# Designing a minibinder for a MerR family regulator

The target is a MerR family DNA-binding transcriptional regulator from Tsukamurella, possibly just one domain of it.

Target sequence: MNADTSVIVKPELQMRDLCARTGATPRMIRHYEATGILAPDRGANGYRVFTEDDVRTVSDARCLIEAGLSAAETADLVGIVCGEAPATPEEVESALARIKDRRTVLDARIRELNAARRKLDELRDYVVDNR

Starting binder: MGYYEYLRDVARRLKREALARGDEEAARTFHYLQNKQHLKAVQDPDAEPTDETIDEFRRLAAQGVLSEEIAEAMYRAALEYVRLRREAQ

Predicted starting complex, target first:
């Protein structure tokens, strides 16, 4: 608990804390660093240290990856789409185009899944009718 | 050290300084800059500074993306990198 009102210093988080807060695994976090989604500092002991801003970045990145973006696409967009980071008009336009493209891919996949589901219904009906 | 790695490290230091003085807005902006430079370093680890990339920070201030103070701090860091590279040759 912060009781000192004369100096506000945000706590440094360890890998364990970041993973607990975001649901990410350490392997995911190392991958995010390697692809440019995160840039954690190193503490005096040589281990990665994180901030509250990193919690937001990981949460945003997971949101984008769950929507189907690659890590590289996510690295370009994180902070613009899911946060309040500064962005140029060009970055905003690029992000909007990528979202539109991803929505189109998802719509196609939904159509495929619905077709597969209909085929299973037909198969079930055939099996019932011929037994 | 590459150009974008240098700028990332400067932004990281300035973020720490902003946090120590309680300037959350500046710290958030330097966090963004740190991550942006790191991404560029991952994408182009051998990048050399150009007039365009050095002037980028002032363009961002003119566009209202960065405050003039933050943009000047990063602009000065870019010029310092160039100076240090020249002295090392």
């Amino acid at each position: 608990m912060n009781a000192d009102t004369s100096v506000i210093v945000k706590p440094e988080l360890q890998m364990r804390d970041l993973c607990a807060r975001t649901g990410a695994t350490p392997r995911m976090i190392r991958h995010y660093e390697a692809t440019g989604i995160l840039a954690p500092d190193r503490g005096a002991n040589g281990y990665r240290v994180f901030t509250e801003d990193d919690v937001r970045t990981v949460s945003d990145a997971r949101c984008l990856i769950e929507a189907g973006l690659s890590a590289a696409e996510t690295a370009d967009l994180v902070g613009i789409v899911c946060g309040e980071a500064p962005a140029t008009p060009e970055e905003v336009e690029s992000a909007l185009a990528r979202i539109k493209d991803r929505r189109t891919v998802l719509d196609a996949r939904i159509r495929e899944l619905n077709a597969a589901r209909r085929k299973l219904d037909e198969l079930r009906d055939y099996v019932v009718d011929n037994r | 050290m590459g150009y974008y790695e240098y700028l990332r490290d400067v932004a990281r230091r300035l973020k720490r300084e902003a946090l120590a003085r309680g300037d959350e807005e500046a710290a958030r902006t330097f966090h963004y800059l740190q991550n942006k430079q790191h991404l560029k370093a991952v994408q182009d680890p051998d990048a050399e500074p150009t007039d365009e990339t050095i002037d980028e920070f002032r363009r961002l201030a003119a566009q209202g993306v960065l405050s003039e103070e933050i943009a000047e701090a990063m602009y000065r860091a870019a010029l310092e990198y160039v100076r240090l590279r020249r002295e090392a040759q």

All structures and binding effects here are computed from predicted complexes, not measured.

## The target's N-terminal region and residues 33 to 41

What happens when R becomes N at binder position 16? R16, in the first helix, forms a salt bridge with target D41. Predicted binding is reduced, and the model cannot place this candidate reliably. The shorter, neutral N probably cannot replace the charge pair.

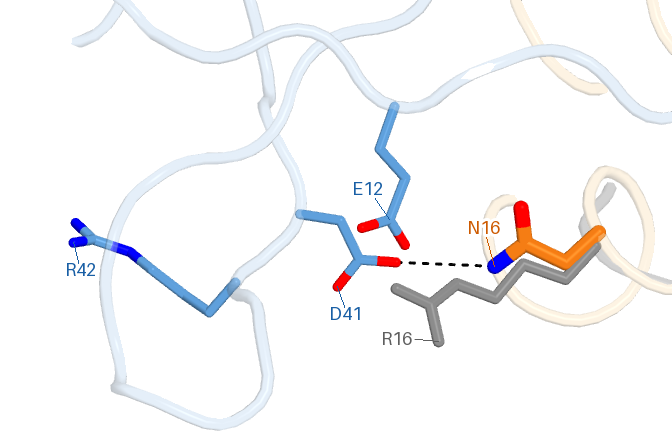
R to N at position 16 beside target E12, D41 and R42, with the old side chain gray, the new one orange and target residues blue. Here and below, any dashes link polar atoms that lie close in one sampled model; the text follows the consensus of the predictions, so the two can differ.

How does A to K at position 20 fare? A20, in the same helix, only grazes target V7. Predicted binding is essentially unchanged, so the starting binder remains the working design. The pose is uncertain, leaving the role of K20 unknown.

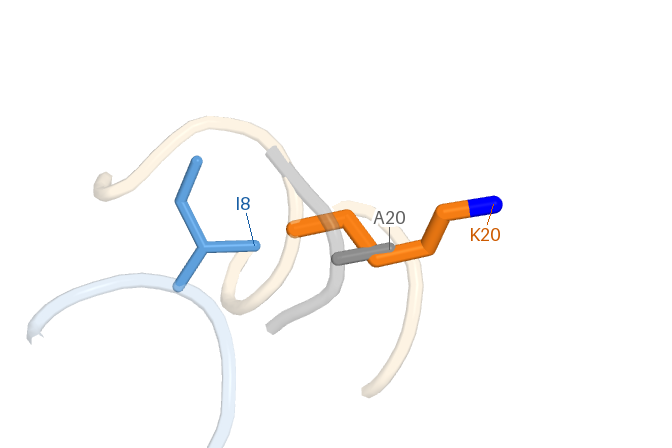
A to K at position 20, with target I8.

What about Q to M at position 34, in the second helix? Q34 rests against target A39 and hydrogen-bonds to its backbone. The calculation disfavors this mutation and gives no dependable pose. M is similar in length but has no hydrogen-bond donor in its side chain, which may explain the setback.

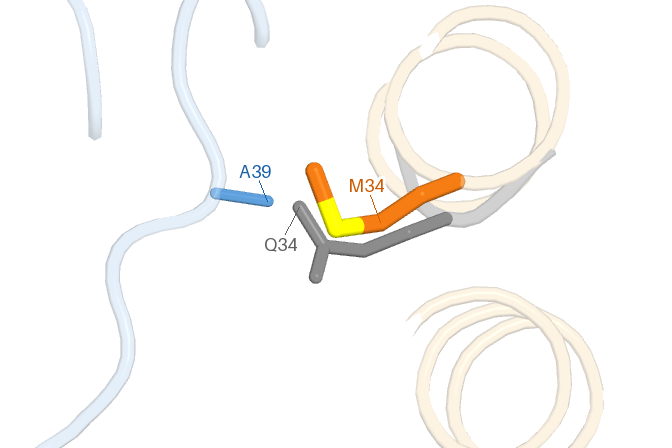
Q to M at position 34, with target A39.

What comes of pairing H to Y at position 38 with V to I at position 65? H38, in the second helix, hydrogen-bonds to the backbone of target E33 and L38 and lies against G36 and A39. V65, in a loop, contacts target P86, A87 and T88. The candidate ranks worse, and its placement is unclear. Either larger side chain could crowd its site, but their effects cannot be separated.

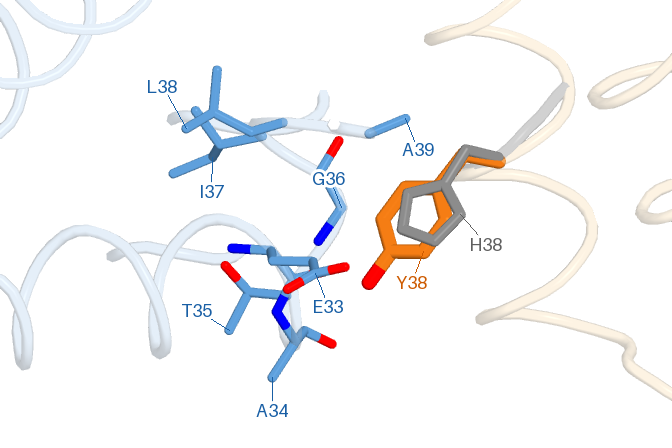
H to Y at position 38, with the variant laid onto the earlier design's pose, beside target E33 through A39.

How does the binder respond to L to Q at position 19? L19, in the first helix, leans on target K10. Predicted binding stays about level, and the mutation is not kept. A nonpolar residue may be unnecessary here, though the pose is too uncertain to show what Q does.

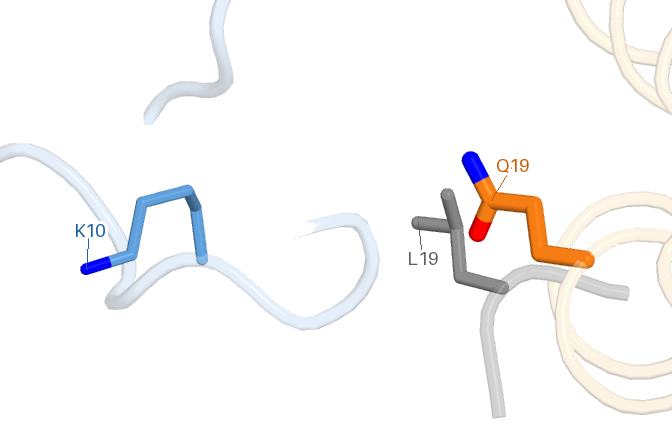
L to Q at position 19, with target K10.

What follows from R to N at position 12? From the first helix, R12 hydrogen-bonds to the backbone of target A39 and P40 and lies along D41, forming a salt bridge. The mutation is predicted to impair binding. No reliable arrangement emerges, but N likely lacks the reach and charge for these interactions.

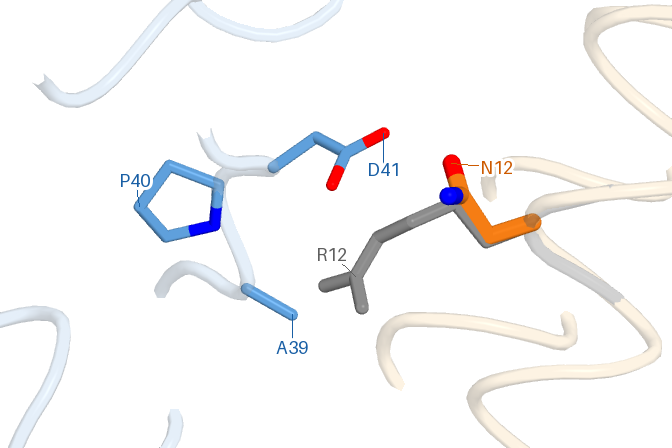
N in place of R at position 12, laid onto the earlier design's pose, with target A39, P40 and D41.

What does N to I at position 35 do? N35, in the second helix, lightly brushes target G36, I37 and A39. This candidate is inferior by the score, with an unresolved pose. Such faint contacts do not explain the result.

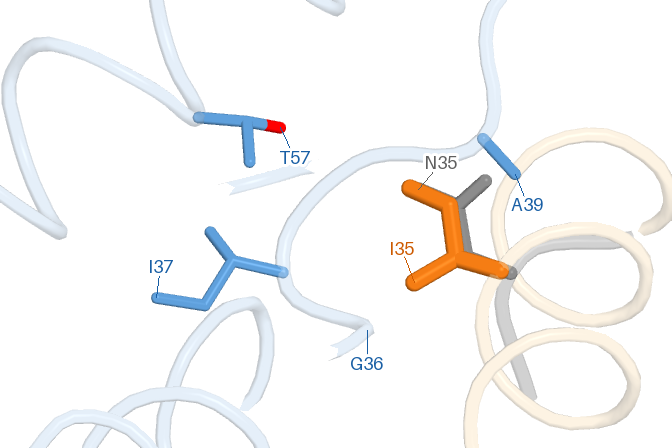
N to I at position 35, with target G36, I37, A39 and T57.

## The binder's first loop and second helix

Does G to D at position 22 matter? G22, in the loop between the first two helices, makes only glancing contact with target I8. Predicted binding is about the same, and the mutation is set aside. D22 is just as distant a neighbor of I8, suggesting that this position contributes little.

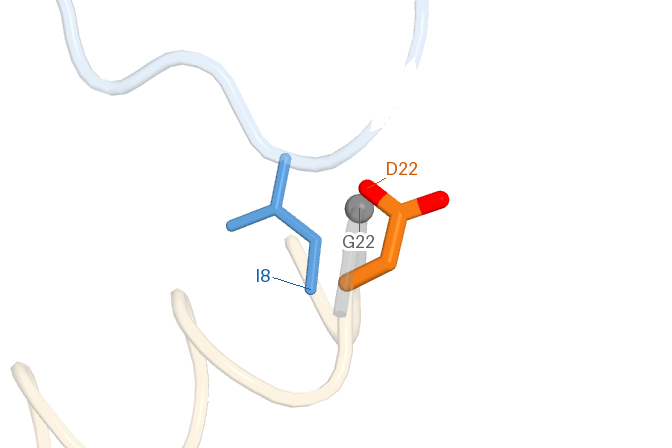
G to D at position 22, with target I8.

What is the effect of H to R at position 31? H31, in the second helix, sits against target D53. The candidate ranks about level with the working design and is not adopted. R31 keeps that contact and forms salt bridges with target D53, D54 and E84. Elsewhere, binder K15 and Q34 engage target D41, while R12 and Q34 lose contacts with target A39. These trades, or the cost of drawing charges out of water, may cancel any gain.

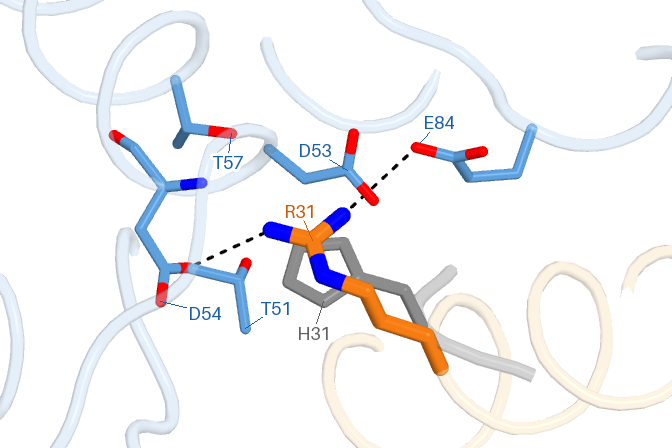
H to R at position 31, with target T51, D53, D54, T57 and E84.

And Y to F at neighboring position 32? Y32 lies on target A85 and P86, hydrogen-bonding to the P86 backbone and to E91. Predicted binding is improved, and this becomes the working design. F32 settles against target G83 and E84, while binder L39 gains contact with target G36. Without the hydroxyl's hydrogen bonds, the ring may be freer to find a better seat on this loop.

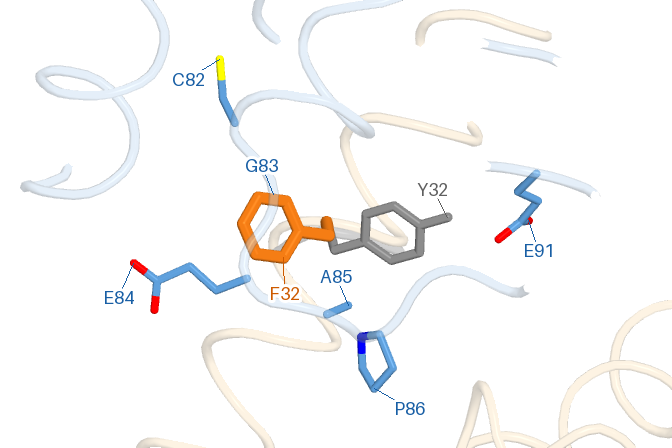
Y to F at position 32, with target C82 through P86 and E91.

## Around target T35, D41 and D53

With F32 in place, how does R to Q at position 12 fare? R12 bonds to the target backbone at A39 and P40 and pairs with D41. The candidate ranks worse. Q12 still touches D41 but makes neither the salt bridge nor the backbone bonds. Binder K15 and Q34 pick up interactions with target D41, apparently too little to compensate in this design.

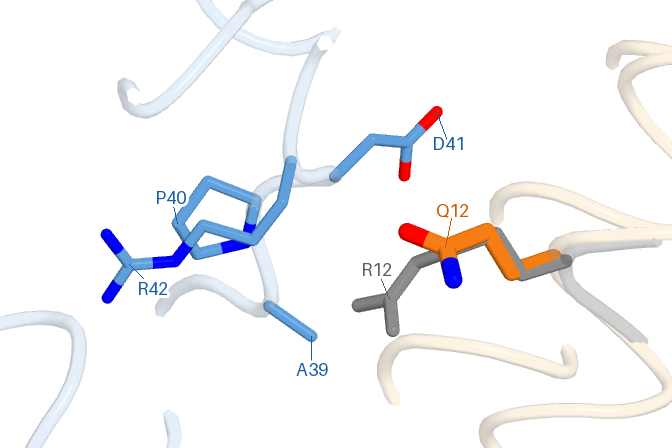
R to Q at position 12, with target A39, P40, D41 and R42.

What happens with V to T at position 42? V42, in the second helix, nestles against target T35. Predicted binding falls, and the model is unsure of the pose. T has nearly the same shape but trades a methyl for a hydroxyl, so this spot probably prefers a nonpolar group.

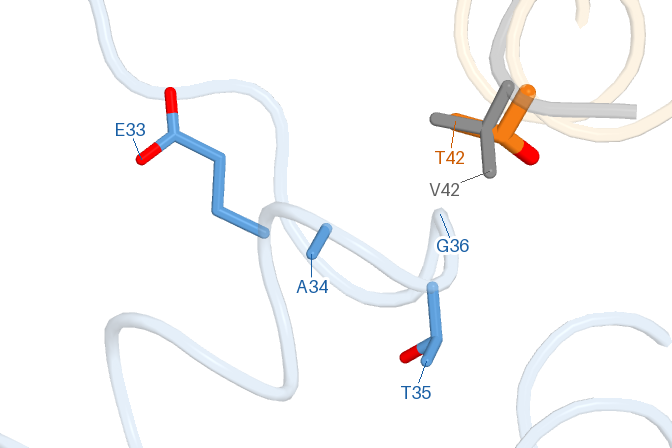
V to T at position 42, with target E33 through G36.

How does H to R at position 31 behave alongside F32? H31 still contacts target D53. Here the mutation is disfavored by the calculation. R31 touches and pairs with D53, but binder R28 loses its own salt bridge to that residue, and R12 loses its bond to target A39. The arginines at 28 and 31 may compete for the same partner.

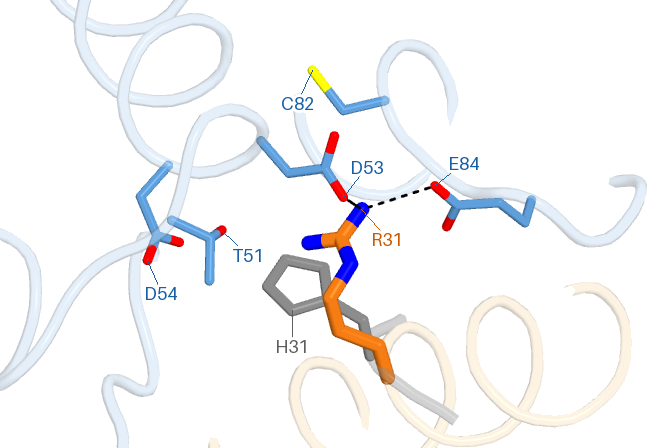
H to R at position 31, with target T51, D53, D54, C82 and E84.

What does Q to K at position 34 bring? Q34 touches target A39 and bonds to its backbone. Predicted binding is greatly improved, and K34 joins F32 in the working design. K34 keeps the backbone bond and adds a salt bridge to target D41. Binder K15 also pairs with D41, while R16 lets go of it and R12 loses its bond to A39. Unlike M, K offers both a donor and a positive charge, which likely suits a backbone carbonyl near an acidic residue.

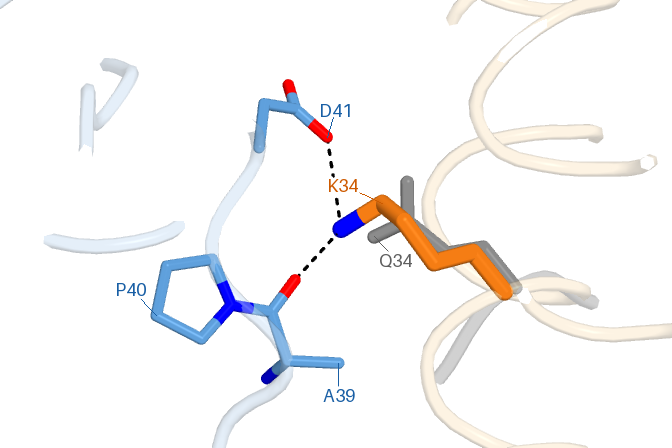
Q to K at position 34, with target A39, P40 and D41.

## Target K10, the D53 helix and the P86 loop

What results from L to E at position 19 together with H to Y at position 31? L19 now has no consistent target contact, and H31 rests on target D53. The pair is superior by the score, and both mutations enter the working design. E19 lies against target K10. Y31 covers target D53 and D54 and hydrogen-bonds to the D53 backbone, D54 and T57. Binder F32 gains contact with target G79 and P86, although K34 loses its salt bridge. A neutral ring with a hydroxyl may fit this acidic patch better than R does, but neither mutation can be credited alone.

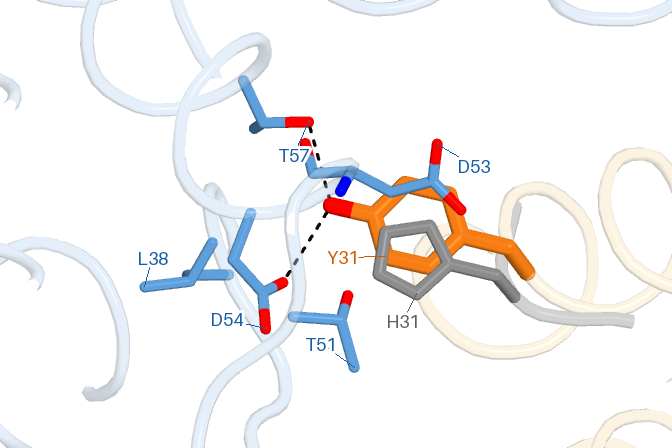
H to Y at position 31, with target L38, T51, D53, D54 and T57.

What changes with E to A at position 24? E24, early in the second helix, forms a salt bridge with target K10. Predicted binding holds roughly steady, and the working design keeps E24. A24 makes no lasting target contact, so this peripheral charge pair probably adds little.

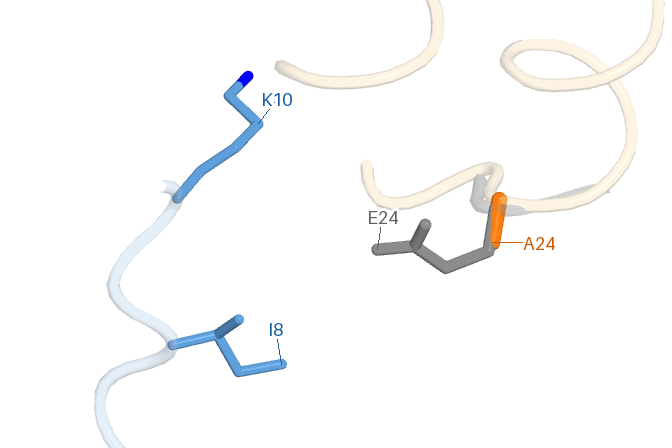
E to A at position 24, with target I8 and K10.

How do R to Q at position 12 and F to Y at position 32 fare together? R12 again bonds to the target backbone at A39 and P40 and pairs with D41, while F32 lies across target G79, E84, A85 and P86. Predicted binding is about unchanged, and neither mutation is kept. Q12 touches and hydrogen-bonds to D41. Y32 sits much as F32 does, adding contact with target G83 but not regaining its original hydrogen bonds. Each residue ranked worse in an earlier setting, so the intervening mutations may cushion them, though this pair cannot reveal their separate effects.

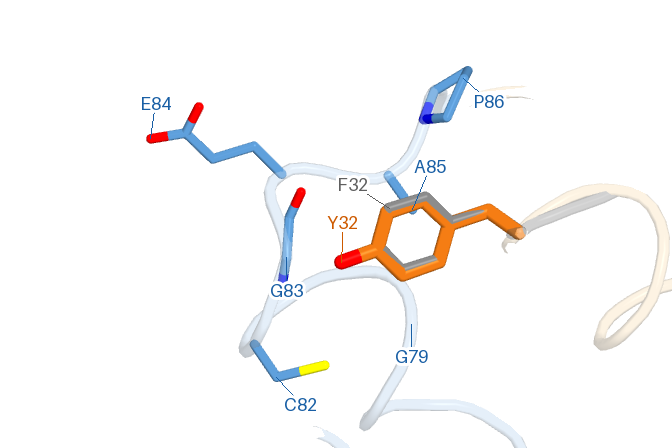
F to Y at position 32, with target G79 and C82 through P86.

## What this target wants from a binder

The best design carries E19, Y31, F32 and K34. It ranks far better than the starting binder, and its interface is predicted with confidence.

Final binder: MGYYEYLRDVARRLKREAEARGDEEAARTFYFLKNKQHLKAVQDPDAEPTDETIDEFRRLAAQGVLSEEIAEAMYRAALEYVRLRREAQ

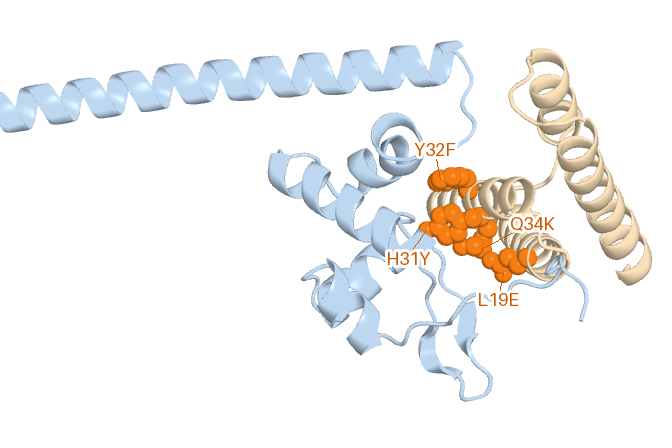
The whole final complex, with the target pale blue, the binder pale orange and side chains that differ from the start as orange spheres.

The predictions favor long, positive hydrogen-bond donors facing the target's A39 to D41 stretch. K at binder position 34 gives the largest gain, and R is the safest choice at 12, although Q is tolerated in one later combination. They also favor aromatic rings at 31 and 32: Y against target D53, D54 and T57, supported only together with E19, and F on the loop around P86, where Y can also fit in some settings. Small, nonpolar V suits position 42, against target T35.

Binder H38 and V65 are best retained, since enlarging both is disfavored. R28, K36, L39, Q43 and L66 also contact the target but are untested. Positions 19, 20, 22 and 24 appear tolerant of the mutations tried.

The calculations argue against N at 12 or 16, M at 34, I at 35 and T at 42. They also give no reward for R at 31, despite its salt bridges to the target's acidic patch.